How does a protein get a grip on a surface crowded with carboxylates? The target here was a bacterial glutaredoxin, and the site mixed acidic side chains with a stretch of beta strand and a few nonpolar patches. Charged groups and backbone amides are comfortable in water, so a binder that covers them has to offer something in return.

The target sequence: MNPSDQTHSPGADPFDDGVDVLLVTSRACHLCEQAKDVLERLSGDYPLTWREVDMASSEGSAIVRSSRARFPPMIVVAGQFYGYGRLSEKKLRKDLERLMKET

The starting binder, a 119-residue nanobody: DVQLVESGGGLVQAGGSLRLSCAASGFTFSDYYMYWGRQAPGKGREWVSGINKDGGLTYYADSVKGRFTISRDNAKNTLYLQMNNLKPEDTALYYCARARRGESGKAYWGQGTQVTVSS

Predicted starting complex, target first:
């Protein structure tokens, strides 16, 4: 039987239904900082985690090459390319509401 | 030390009601999305209900919609789950959880409180 099906110590989320966001960024990027601010604000309203990768890294550059993004940041939500440039808090909130509903 | 302590579980007849409480300490409770999960014997974990930091947004699994109500009192650092019209399939160990938040947050959960619904 899977041990994670029982009471556990703090750390791993045993019921994780959260949304993972990957932010691909560059140095000296105002829109990247704006996107981070949006993600921090939303983290209190949704079970949202995010991480940042540099666009010159192997992971970041792969995302840049596979997208039609014209400038950073590139935003990946739940493993799918979401958009680039200015991250709209209103739009992402609406899309997170959709993801939090069951389908 | 982050601590989540669930209470209010017990044995109840089908159609009955229970109210679960989760007392939180060791962190700024009002900053976090919180949720309830449950685990029935021989079954996997199931997310039940979630609530945002100020209580303005609530979410429910389809299996409990219309019967369960999540709420929070940030002044008392307490999360609640009102369970109405309980069914035998609601029998489970119910856990309060603090969701991961931001870039470096960790999830935390309590020991759970047992709910047993007899037919």
């Amino acid at each position: 039987m899977n041990p994670s099906d029982q009471t556990h110590s703090p750390g791993a989320d045993p019921f994780d239904d959260g949304v993972d966001v990957l932010l691909v960024t560059s140095r000296a990027c105002h829109l990247c900082e704006q996107a981070k601010d949006v993600l921090e604000r939303l983290s209190g309203d949704y079970p949202l985690t995010w991480r940042e990768v540099d666009m010159a890294s192997s992971e970041g550059s792969a995302i840049v090459r596979s997208s039609r993004a014209r400038f950073p940041p590139m935003i990946v939500v739940a493993g799918q390319f979401y958009g680039y440039g200015r991250l709209s808090e209103k739009k992402l909130r609406k899309d997170l509401e959709r993801l939090m509903k069951e389908t | 030390d982050v601590q989540l302590v669930e209470s209010g579980g017990g044995l109840v007849q089908a159609g009955g009601s229970l109210r679960l409480s989760c007392a939180a300490s060791g962190f700024t409770f009002s900053d976090y999305y919180m949720y309830w999960g449950r685990q029935a014997p021989g079954k996997g974990r199931e997310w039940v209900s979630g609530i945002n930091k100020d209580g303005g947004l609530t979410y429910y699994a389809d299996s409990v919609k219309g019967r369960f109500t999540i709420s929070r009192d940030n002044a008392k650092n307490t999360l609640y789950l009102q369970m109405n019209n309980l069914k035998p399939e609601d029998t489970a160990l119910y856990y309060c959880a603090r969701a991961r938040r931001g870039e470096s947050g960790k999830a935390y959960w309590g020991q759970g409180t047992q709910v047993t619904v007899s037919s």

Every structure and outcome was computed rather than measured, with each comparison resting on a model's assessment of a predicted interface. Residues were numbered sequentially along each chain, without an antibody numbering scheme, and each variant was made from the best design so far.

## Variant 1: E103K

We began in the binder's CDR3 loop with E103K. The glutamate rested against target W50, close to the like charge of target E52. This mutation was predicted to stabilize the complex and was carried forward.

The lysine kept the W50 contact and formed a salt bridge with E52, while binder Y33 and R100 picked up contacts nearby. Turning a repulsion into an attraction was the likely benefit.

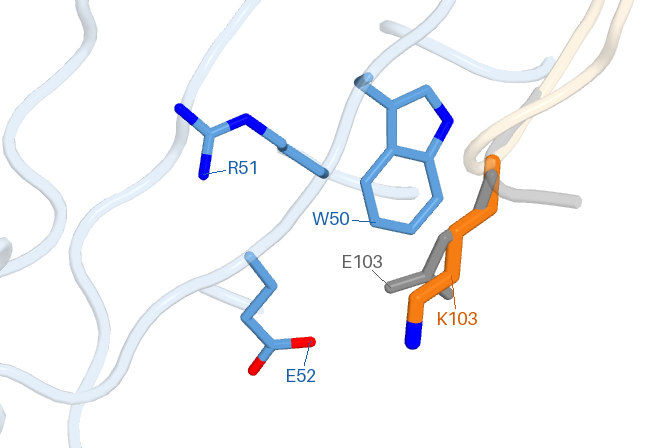
E103K beside target W50, R51 and E52, with the old side chain gray, the new one orange and target residues blue. In every panel, a dashed line is a polar contact in that particular model; the text follows the consensus of the predictions, so the two can differ.

## Variant 2: G102V

One position earlier, G102V replaced a glycine whose backbone hydrogen-bonded to target S43 and to the backbone of target L48 and W50. The variant came out far behind in the prediction.

The model could not place the binder reliably, leaving no new contacts to read. Presumably, backbones paired this closely left no room for a branched side chain.

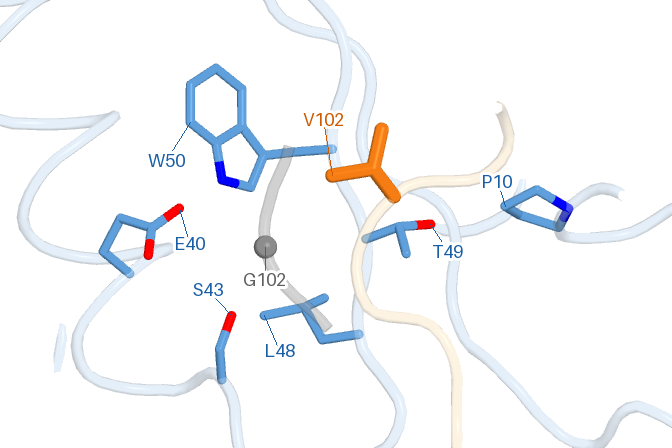
G102V laid onto the earlier design's pose, near target S43, L48, T49 and W50.

## Variant 3: Y59L

In CDR2, Y59L changed a tyrosine that hydrogen-bonded to E97 and leaned on M100, both in a target helix. It was expected to hurt badly.

No trustworthy binding arrangement emerged. Leucine is hydrophobic but lacks tyrosine's reach, flat ring and hydroxyl, so it probably could not engage the helix in the same way.

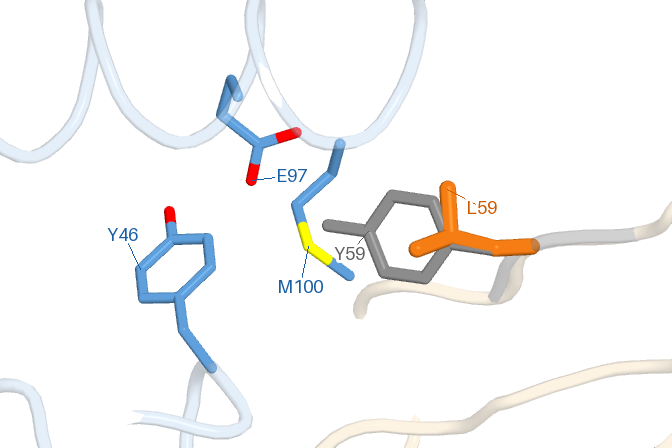
Y59L overlaid on the earlier design's pose, with target Y46, E97 and M100.

## Variant 4: Y35F

Y35F took the hydroxyl off a CDR1 tyrosine that lay against F15 in a target loop. The prediction hardly moved, and the tyrosine stayed.

The phenylalanine had no consistent contact with the target, which suggested that aromatic packing from this position had contributed little.

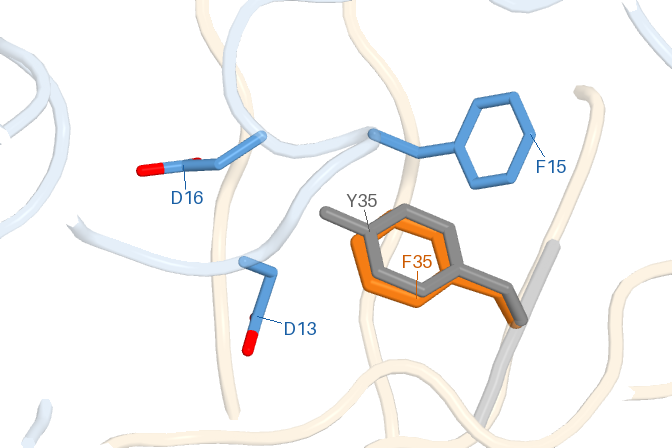
Y35F with target D13, F15 and D16.

## Variant 5: R101Q

Back in CDR3, R101Q replaced an arginine that made a salt bridge with target E40 and touched target S43. Glutamine came out ahead in the prediction and joined K103 in the best design so far.

It nestled against target S43 and G44 and hydrogen-bonded to the G44 backbone. The backbones of binder G102 and G105 gained hydrogen bonds to target T49, although Y33 and R100 gave up some contacts. A shorter, neutral residue may have seated the loop well enough to outweigh the lost salt bridge.

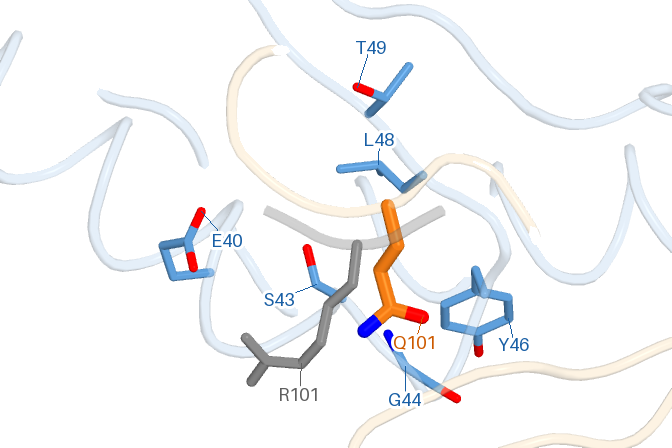
R101Q among target E40, S43, G44 and T49.

## Variant 6: G105H

G105H put a ring on the CDR3 glycine whose backbone had just reached target T49. This was predicted to destabilize the complex.

Histidine touched T49, but the hydrogen bond was gone. So were the links from binder G102, K103 and S104 to target T49, E52 and W50, respectively. Although binder R100 gained a hydrogen bond to T49, the added bulk seemed to disturb the loop's fit along the strand.

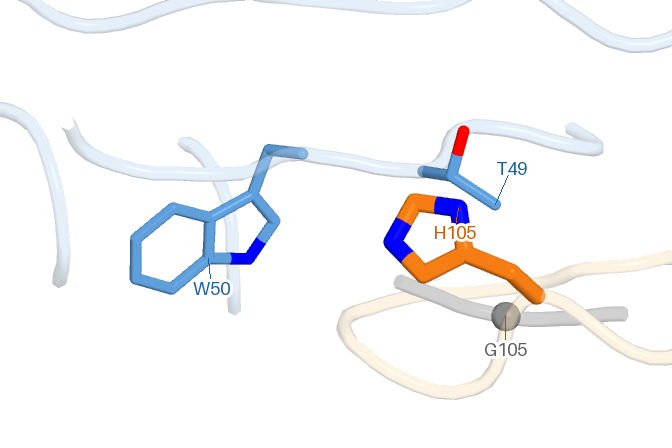
G105H next to target T49 and W50.

## Variant 7: Y35K/L57S

Y35K/L57S changed both the CDR1 tyrosine on target F15 and a CDR2 leucine that sat against target Y46. Together the mutations were expected to help, and both were kept.

K35 hydrogen-bonded to the F15 backbone and formed a salt bridge with target D17, while S57 made no lasting contact. An amine facing an acidic loop was a plausible explanation, since phenylalanine at 35 had brought no gain. Neither mutation was tried alone, however, so the credit could not be assigned.

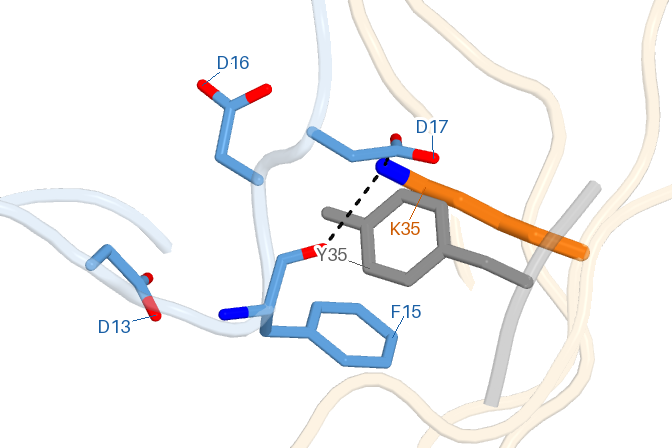
Y35K beside target D13, F15, D16 and D17.

## Variant 8: G102I

G102I placed isoleucine where the CDR3 backbone paired with target L48 and W50 and now also hydrogen-bonded to T49. It was predicted to destabilize the complex severely.

As with valine, the model found no convincing placement. Crowding could explain this, as could a need for backbone angles that only glycine adopts easily.

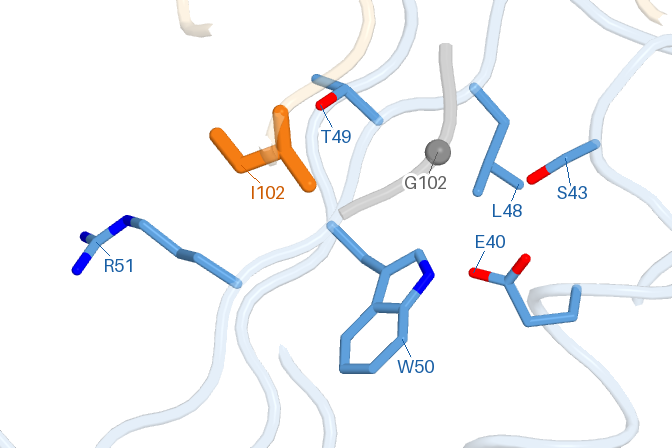
G102I superimposed on the earlier design's pose, near target L48, T49 and W50.

## Variant 9: R100Y

R100Y replaced a CDR3 arginine that formed salt bridges with target D16 and D20, touched T49 and paired with the backbone of L48. The prediction put this variant far behind.

The binder shifted, and the tyrosine only grazed target S43, T49 and W50. Binder Y33 and W109 gained contacts, but Q101 and G105 lost their hydrogen bonds to target G44 and T49. Either the missing charge or the bulky ring could have been responsible.

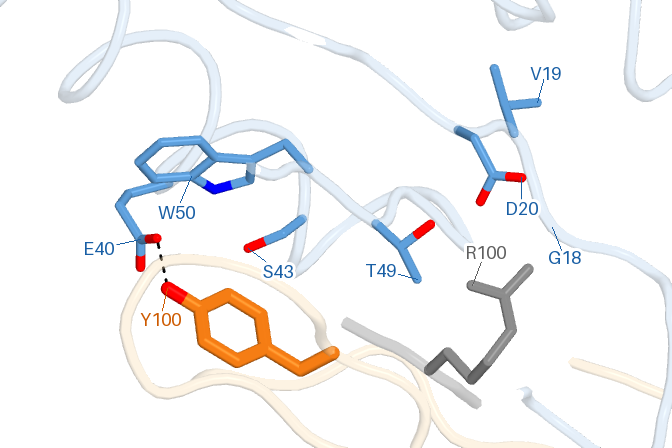
R100Y with target D20, S43, T49 and W50.

## Variant 10: S104W

S104W enlarged a CDR3 serine whose backbone hydrogen-bonded to that of target W50. The mutation was expected to hurt.

Yet the backbone bond survived, the tryptophan lay against target R51, and the backbone of binder K103 gained a hydrogen bond to target E40. The contacts did not explain the setback.

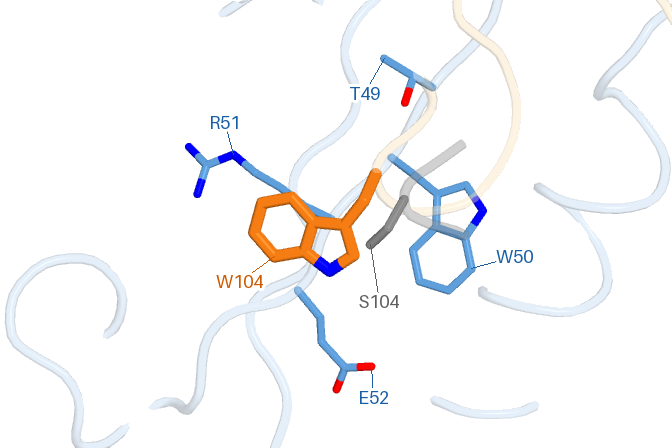
W50, R51 and E52 of the target beside the binder mutation S104W.

## Variant 11: R100G

R100G removed the arginine side chain altogether from its place by target D16, D20 and T49. The variant came out about level in the prediction, and arginine was retained.

Glycine merely brushed target P47, L48 and T49. Binder G102 and G105 lost their hydrogen bonds to T49, while K103 gained one to target E40. The salt bridges thus appeared dispensable, and tyrosine's trouble more likely lay in its rigid bulk.

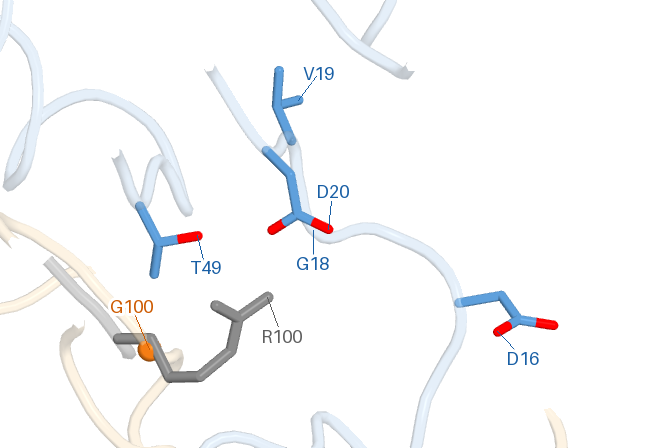
R100G near target D16, D20 and T49.

## Variant 12: S104G

S104G likewise stripped the side chain from the serine paired with target W50. It was expected to make little difference and was not adopted.

The backbone hydrogen bond persisted, suggesting that the serine's hydroxyl had added little.

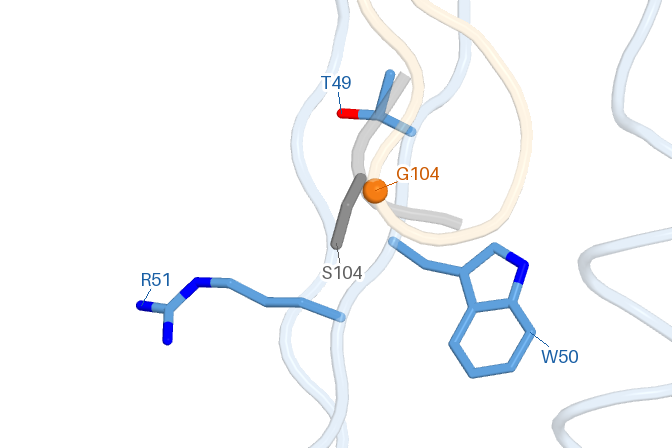
S104G alongside target T49, W50 and R51.

## Variant 13: G102M/S104L

G102M/S104L altered two CDR3 residues along the target strand, the glycine bonded to L48, T49 and W50 and the serine bonded to W50. The pair was predicted to destabilize the complex greatly.

No dependable pose remained. The valine and isoleucine results made position 102 the main suspect, though leucine at 104 might have contributed.

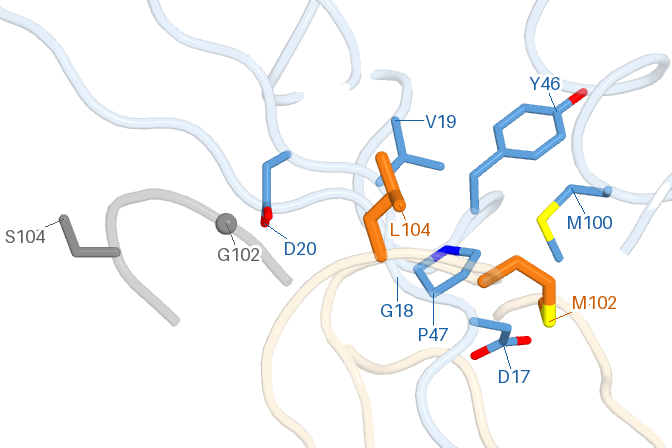
G102M/S104L laid onto the earlier design's pose, with target D17, D20, Y46, P47 and M100.

## Variant 14: Y59N

Y59N put a small polar residue in place of the CDR2 tyrosine that contacted target E97 and M100. It came out behind in the prediction.

Asparagine held no regular contact with the target, and binder Y33 lost touch with M100, although W47 and K103 gained contacts elsewhere. With leucine also disfavored, this position seemed to call for tyrosine's combination of length, ring and hydroxyl.

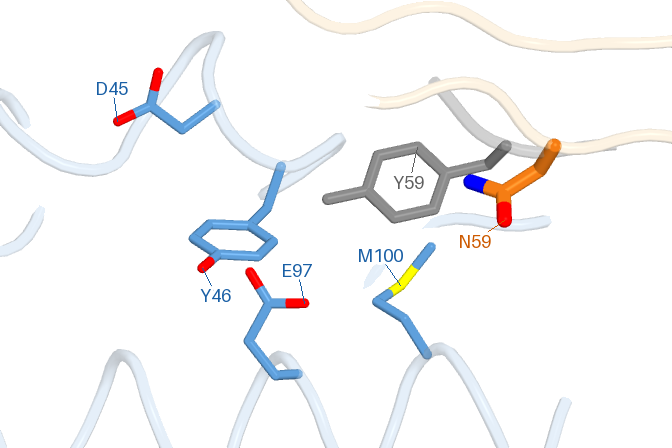
Y59N near target Y46, E97 and M100.

## Variant 15: S104D

S104D brought a negative charge to the CDR3 position that paired with the backbone of target W50. It was predicted to stabilize the complex and entered the best design so far.

Aspartate kept that backbone bond, and binder Y33 gained a hydrogen bond to target D17. Attraction to nearby target R51 was conceivable, but no salt bridge appeared, so the contacts left the reason uncertain.

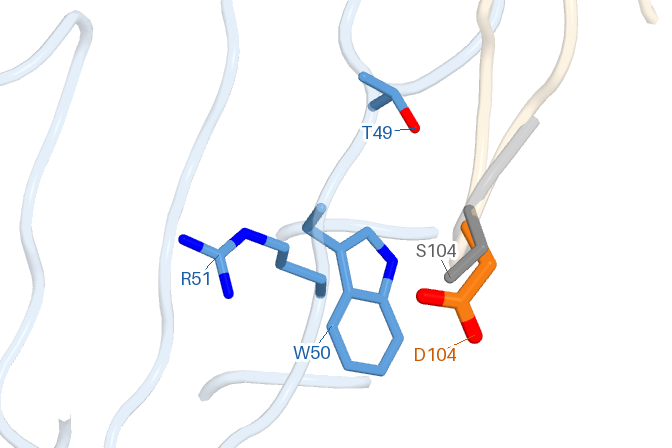
S104D beside target T49, W50 and R51.

## Variant 16: R100Y

R100Y came up again, now with D104 in place and the arginine still bridging target D16 and D20 and touching T49. Once more it was expected to hurt badly.

Tyrosine rested on T49 without the salt bridges, and binder Y59 gained packing against target E97. Because glycine had been tolerated, a poorly accommodated ring remained the likelier cause, though the contacts did not show it directly.

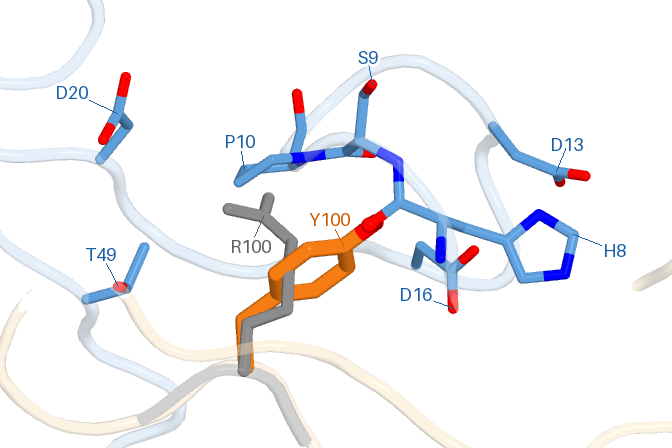
R100Y among target H8, P10, D16, D20 and T49.

## Variant 17: D31E

D31E lengthened a CDR1 aspartate that only skimmed target S43 and G44. The prediction was essentially unchanged, so aspartate stayed.

Glutamate scarcely reached G44, as seemed reasonable for a conservative change at the rim of the interface.

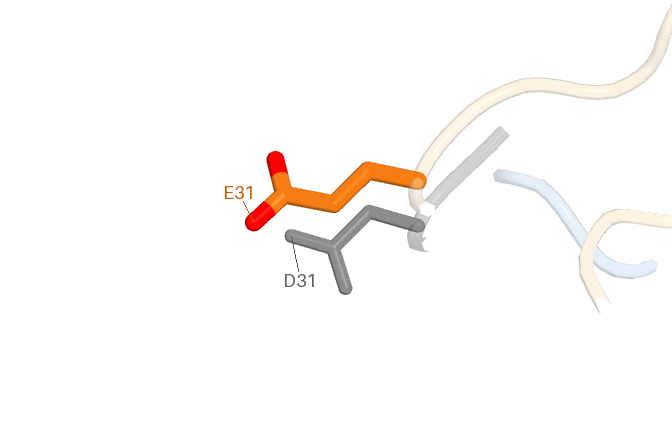
D31E, with no target residue close enough to be drawn.

## The design and its target

The best design overall carried Y35K/L57S/R101Q/E103K/S104D. It came out far ahead of the start in the prediction, with a confidently modelled interface.

Its sequence: DVQLVESGGGLVQAGGSLRLSCAASGFTFSDYYMKWGRQAPGKGREWVSGINKDGGSTYYADSVKGRFTISRDNAKNTLYLQMNNLKPEDTALYYCARARQGKDGKAYWGQGTQVTVSS

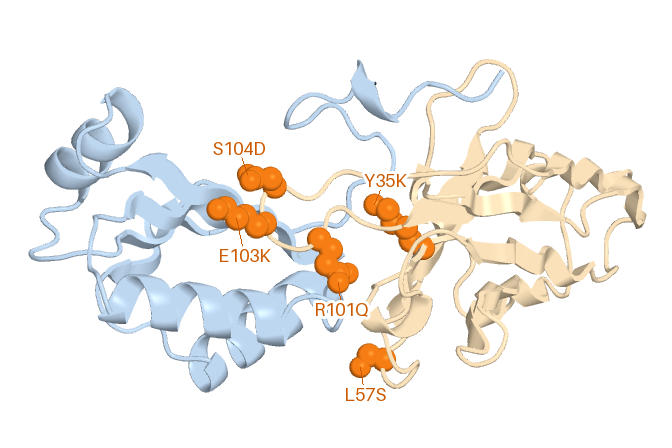
The whole final complex, with the target pale blue, the binder pale orange and the side chains that differ from the start as orange spheres.

Above all, the predictions favored a CDR3 whose backbone lay along target L48 to W50, with glycine at binder positions 102 and 105. At 101 they preferred glutamine, tucked against target S43 and G44, to arginine. At 104, where the contact ran through the backbone, small residues were tolerated and aspartate did best.

Around that core, they favored lysine at 103 facing target E52 and tyrosine at 59 reaching target E97 and M100. Lysine at 35, facing target D17, was favored in combination with serine at 57. Binder Y33 also lay on target Y46, P47 and M100, though it was never varied.

The changes to avoid, by these predictions, were a larger residue at 102, a ring at 100, 104 or 105, and a shorter substitute for Y59. Positive charge was not a universal answer to this acidic surface, since arginine could give way to glycine at 100 with little predicted cost. The favored designs put charges opposite suitable partners while leaving the CDR3 backbone room to meet the strand.